Q: The target is a bacterial type II toxin-antitoxin system HicB family antitoxin: MKFVITLERDEDGIWIAECPSIPGCISQGATKDEAVASIHEAILGCLEVRAEQGMPLTVETRLVEVAVA

The starting nanobody, numbered sequentially along its chain, is: QVQLQESGGGLVQPGGSLRLSCAASGTVDFLGLMGWYRQAPGKERELVASINVSGSATYAESVEGRFTISRDNVKNTLYLQMNSLKPEDTAMYYCRDFTTKSWGQGTQVTVSS

A: All structures here are computed, and every effect on binding is a prediction from a modelled interface, not a measurement.

Q: What does D29→V do in the binder's CDR1?

A: D29 has no dependable contacts, since the starting nanobody cannot be placed reliably on the target. The change is expected to leave affinity about the same. Valine finds no lasting partner, and the parent sequence stays.

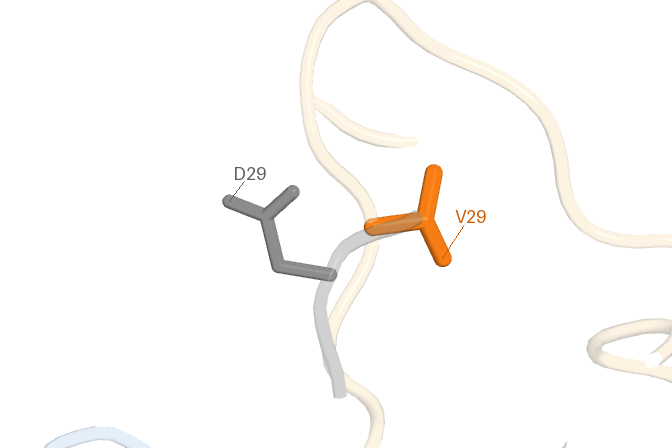
D29→V has no target residue near enough to draw; close-ups show old side chains in gray, new ones in orange and target residues in blue. Each close-up shows one of several predicted models, with close polar atoms joined by dashes; the text follows the consensus of the predictions, so the two can differ.

Q: And F30→G in CDR1 with S50→N in CDR2?

A: Neither original residue has an established partner. Affinity is expected to be essentially unchanged. The placement stays uncertain, so contacts explain nothing here, and neither change is kept.

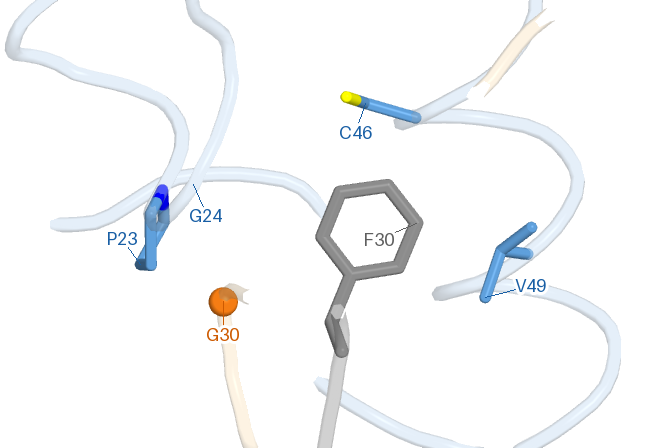
F30→G is shown with target P23, G24, C46 and V49.

Q: What about L33→I in CDR1 with I51→Q in CDR2?

A: These residues also lack known contacts. The pair is expected to reduce affinity and is dropped. With the complex still ill-defined, the cause is unclear.

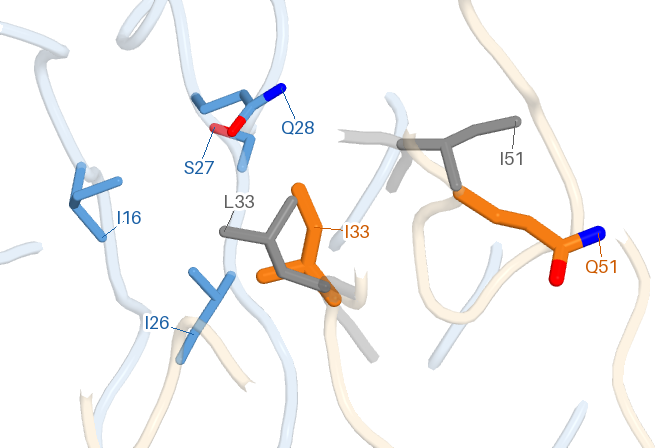
L33→I and I51→Q are shown with target I16, I26, S27 and Q28.

Q: How does N52→L in CDR2 fare with T99→L in CDR3?

A: Both start as small polar residues with no settled partners. This variant is expected to enhance affinity greatly and becomes the parent sequence. A defined interface appears: L52 lies against target S27, E41 and A42, bridging a strand and a helix, while L99 meets target G24. Burying more nonpolar surface probably helps, though the two contributions cannot be separated.

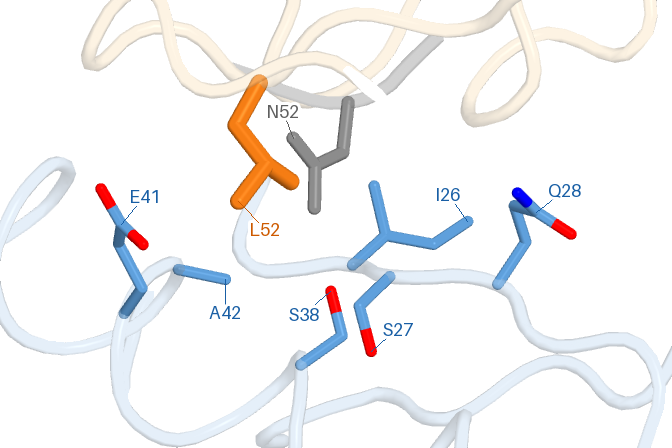
N52→L is shown with target S27, E41 and A42.

Q: What happens with F30→I and, in CDR2, S56→G?

A: F30 rests on target G24, C46 and V49, and S56 hydrogen-bonds to target E41. Together the changes are expected to enhance affinity, so both enter the parent sequence. I30 keeps V49, G56 bonds to E41 through its backbone, and binder S54 now also leans on E41. Smaller residues may let the loops settle against the helix, but neither change can take sole credit.

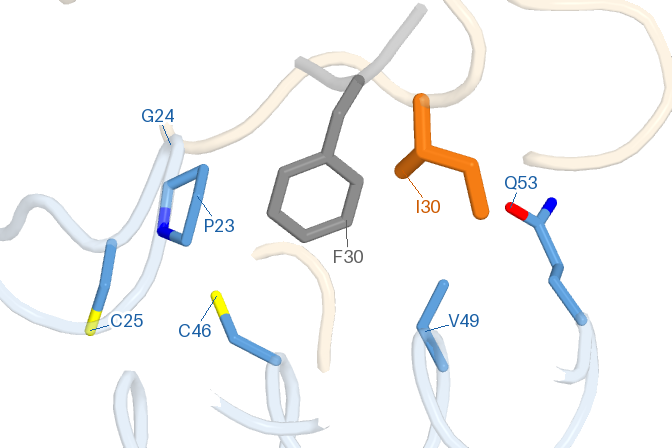
F30→I is shown with target G24, C46 and V49.

Q: What of G32→V in CDR1 with L52→T?

A: G32 grazes target G24, while L52 spans target S27, E41 and A42. A large reduction in affinity is expected. V32 presses against target G24, I26 and C46, but T52 only brushes E41. Binder L47, V53 and S54 lose their packing against target Q28, C46 and E41, respectively. Crowding at 32, a gap at 52, or both could be responsible. The parent sequence stands.

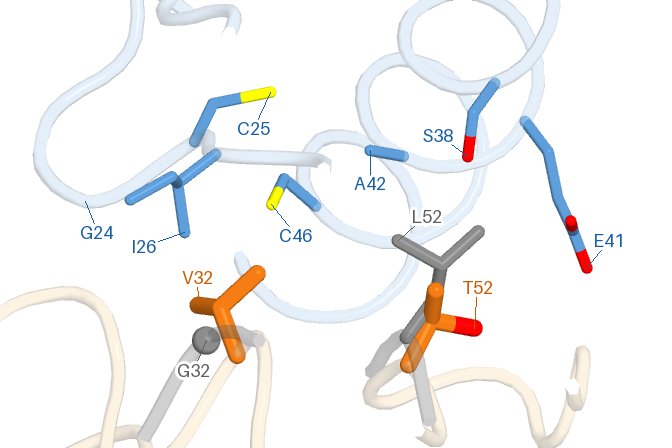
G32→V and L52→T are shown with target G24, I26, E41 and C46.

Q: Suppose I30→V is combined with S54→G in CDR2?

A: I30 touches target V49, and S54 both hydrogen-bonds to and rests against target E41. The variant is expected to reduce affinity and is set aside. V30 only skims target P23, G24 and R50, and G54 has no persistent contact. Trimming either side chain plausibly gives up a useful interaction.

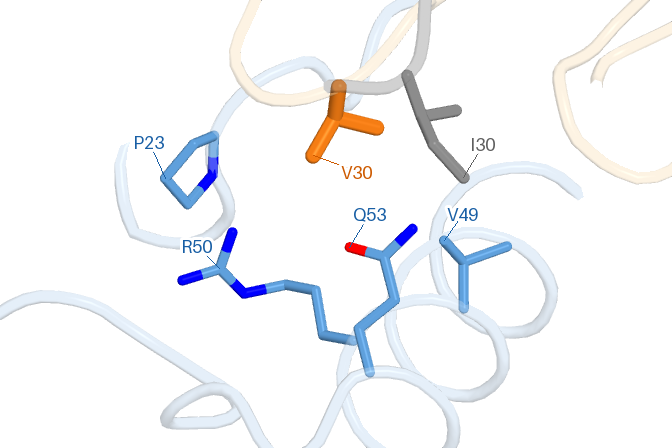
I30→V is shown with target P23, V49 and R50.

Q: What does G32→L do alone?

A: It replaces the glycine lying lightly against target G24. This is expected to reduce affinity sharply, and glycine stays. Leucine reaches target G24 and C46, but binder V53 loses C46. The added side chain probably wedges into a spot where the backbones need to approach closely.

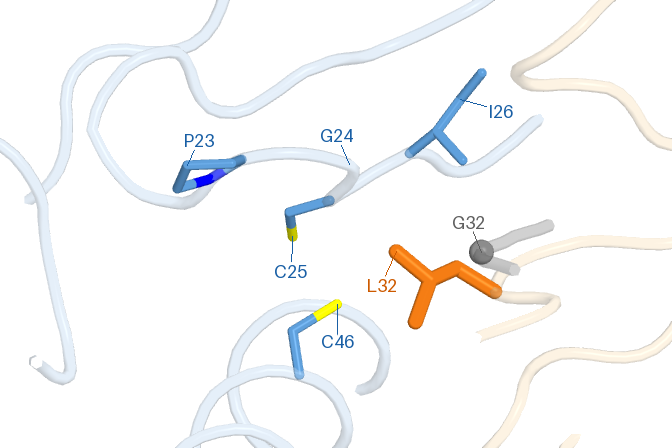
G32→L is shown with target G24, I26 and C46.

Q: And L52→Y?

A: Leucine sits among target S27, E41 and A42. Tyrosine is expected to reduce affinity and is not adopted. It keeps S27 and A42 and hydrogen-bonds to the target's Q28 backbone, while binder K101 gains a salt bridge to target E8. However, binder L33, L47 and V53 lose target I26, Q28 and G45, respectively. The ring seems to shift the interface, costing more packing than the new polar bonds repay.

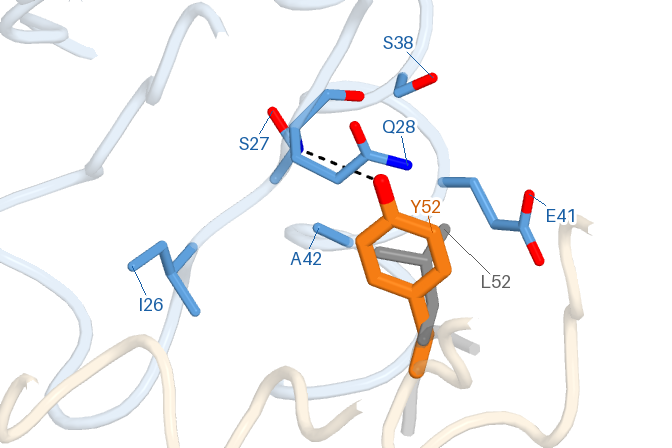
L52→Y is shown with target S27, Q28, E41 and A42.

Q: How about L33→Y with V53→I in CDR2?

A: L33 lies along target I26, S27 and Q28, and V53 meets target G45 and C46 on the helix. Affinity is expected to fall steeply, so both are discarded. The nanobody no longer has a reliable placement. Both replacements are larger and may overfill snug sites, though either could dominate.

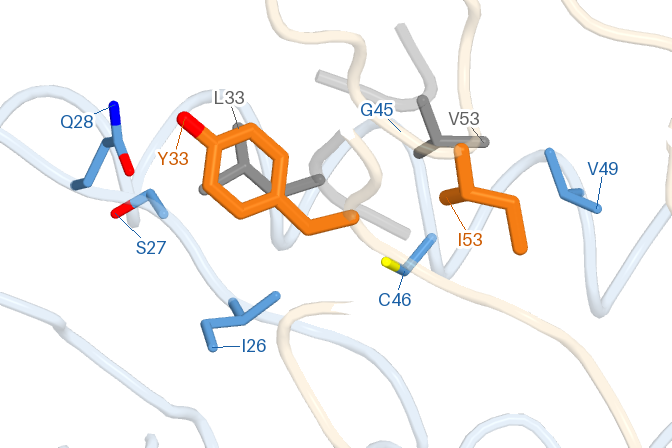
L33→Y and V53→I are shown with target I26, Q28, G45 and C46.

Q: What follows from S50→R?

A: S50 sits against target Q28 and hydrogen-bonds to it. Arginine is expected to reduce affinity greatly, so serine remains. The complex becomes uncertain, perhaps because a long, charged side chain cannot fit where a small hydroxyl does.

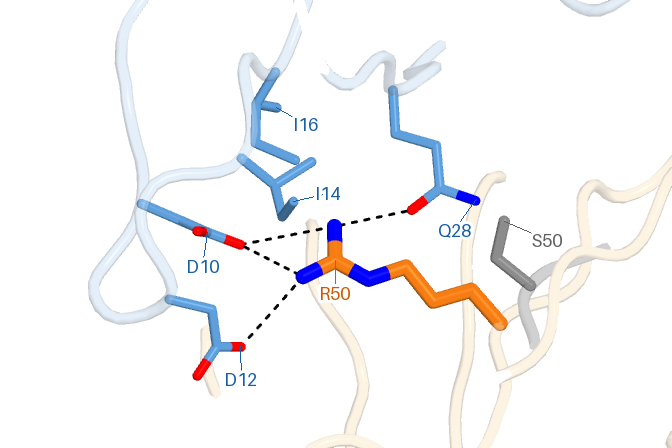
S50→R is shown with target D10, D12, I14 and Q28.

Q: And L52→I with T58→S in CDR2?

A: L52 contacts target S27, E41 and A42, and T58 hydrogen-bonds to target Q28. These changes are expected to reduce affinity and are not retained. I52 misses S27, S58 only grazes Q28, and binder S54 loses its packing against E41. Even conservative swaps can matter, probably because branching and methyl groups set the fit.

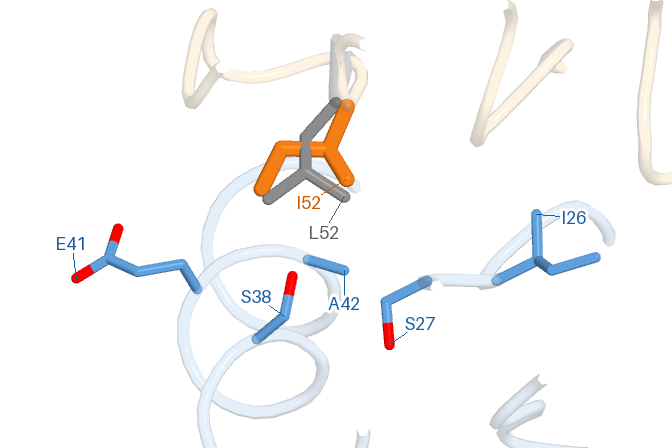
L52→I is shown with target S27, E41 and A42.

Q: What about S54→G with F98→L in CDR3?

A: S54 bonds to target E41, and F98 covers target I16. A large drop in affinity is expected, and the parent sequence is unchanged. No dependable arrangement remains. Losing the hydroxyl, the aromatic surface, or both could loosen the interface.

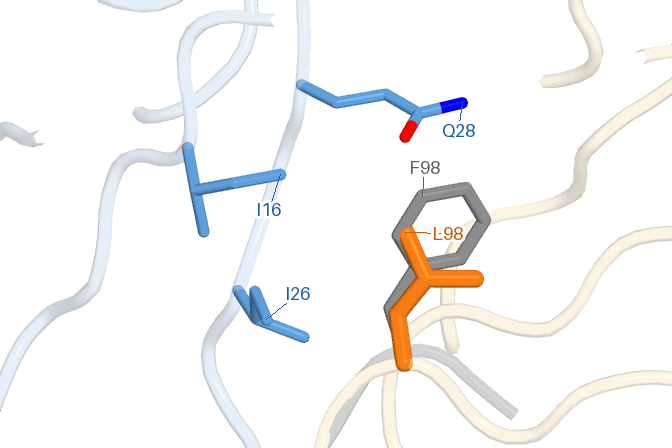
F98→L is shown with target I16, I26 and Q28.

Q: How does S50→A fare with F98→Y?

A: S50 hydrogen-bonds to target Q28, while F98 rests on target I16. The combination is expected to reduce affinity strongly and is dropped. A50 still touches Q28 without the bond, and binder L47 loses Q28. Yet Y98 contacts target I16 and I26, binder L99 gains target I26, and binder I30 gains target M55. The lost bond or an awkwardly buried tyrosine hydroxyl may matter, but the contacts do not fully explain so large an effect.

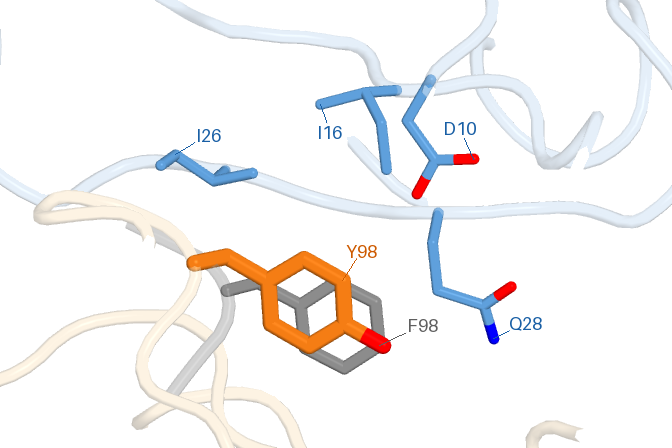
F98→Y is shown with target D10, I16, I26 and Q28.

Q: And S50→N with L52→Y?

A: The serine engages target Q28, and the leucine target S27, E41 and A42. This pair is expected to reduce affinity greatly, and neither is kept. The binding position becomes uncertain. Since L52→Y alone has a milder predicted cost, asparagine probably adds a misfit of its own.

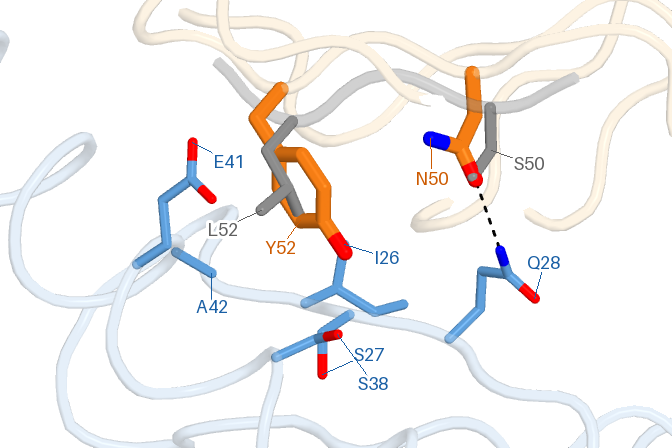
S50→N and L52→Y are shown with target S27, Q28, E41 and A42.

Q: What does L99→Y do?

A: In the current parent sequence, L99 only brushes target E18, G24 and I26. Tyrosine is expected to enhance affinity and is carried forward. It settles against target P23 and G24, likely because a flat ring suits the proline and the exposed glycine backbone of this loop.

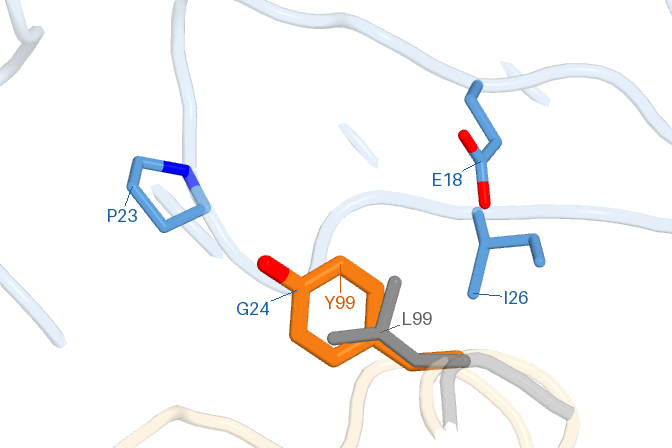
L99→Y is shown with target E18, P23, G24 and I26.

Q: What about G55→Y in CDR2 with Y99→T?

A: G55 grazes target E41, and Y99 covers target P23 and G24. The variant is expected to reduce affinity sharply and is discarded. Its placement is unreliable. Threonine removes the favorable ring, and bulk at 55 may also disturb the CDR2 turn.

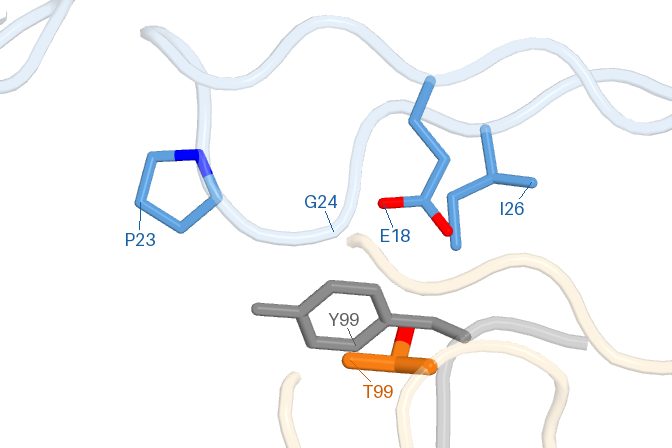
Y99→T is shown with target E18, P23, G24 and I26.

Q: How does G32→L behave in this parent sequence?

A: Here G32 forms a backbone-to-backbone hydrogen bond with target G24. Again a large reduction in affinity is expected, so glycine stays. L32 touches target G24 and C46, and binder S50 and F98 gain packing against target Q28. But the backbone bond disappears, and binder I30, V53 and Y99 lose target R50, C46 and P23, respectively. Leucine apparently props the surfaces apart.

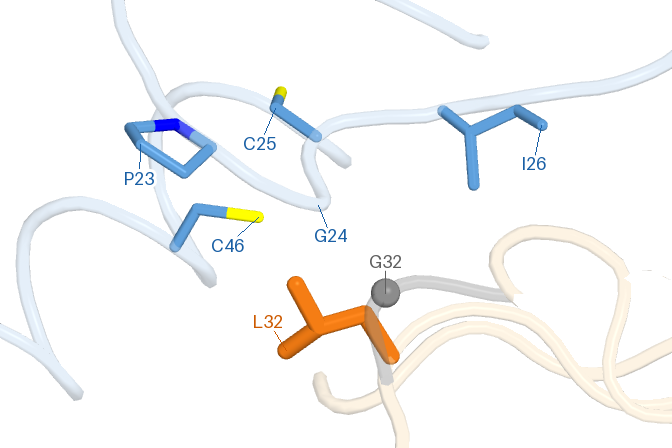
G32→L is shown with target P23, G24, I26 and C46.

Q: And L33→N with G55→E?

A: L33 lines target I26, S27 and Q28, and G55 lies lightly against target E41. Affinity is expected to drop greatly, and neither change is kept. The complex is no longer well defined. Asparagine may forfeit nonpolar packing, while glutamate could repel E41.

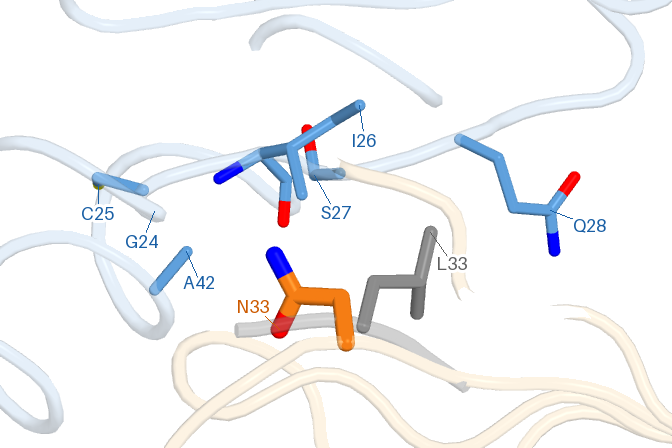
L33→N, laid onto the parent sequence's pose, is shown with target I26, S27 and Q28.

Q: Which design comes out best overall?

A: The one carrying F30→I, N52→L, S56→G and T99→Y. It has a confidently modelled interface and is expected to enhance affinity greatly over the start: QVQLQESGGGLVQPGGSLRLSCAASGTVDILGLMGWYRQAPGKERELVASILVSGGATYAESVEGRFTISRDNVKNTLYLQMNSLKPEDTAMYYCRDFYTKSWGQGTQVTVSS

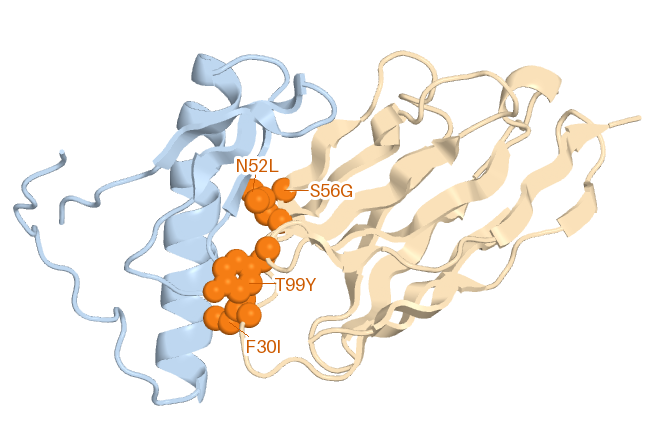
The final complex shows the target in pale blue, the binder in pale orange and the changed side chains as orange spheres.

Q: What does this target want from a binder?

A: The predictions favor closely fitted nonpolar side chains across its strands and helix. Binder L52 bridges target S27, E41 and A42, and L33 follows target I26 to Q28. On the helix, binder V53 covers target G45 and C46, and I30 meets target C46, V49 and R50. Aromatic rings suit CDR3, with F98 on target I16 and I26, and Y99 on target P23 and G24.

Small residues supply the hydrogen bonds: binder S50 and T58 to target Q28, S54 and the G56 backbone to target E41, and the G32 backbone to target G24. In the framework, Y37 and L47 cover target I14, and R45 forms salt bridges with target E11 and D12, though no variant tests these.

The clearest things to avoid are bulk at binder position 32, arginine at 50 and tyrosine at 52. Paired changes also caution, less conclusively, against replacing L33 or G55 and against trimming S54. Throughout, the predictions disfavor new contacts that come at the expense of the surrounding fit.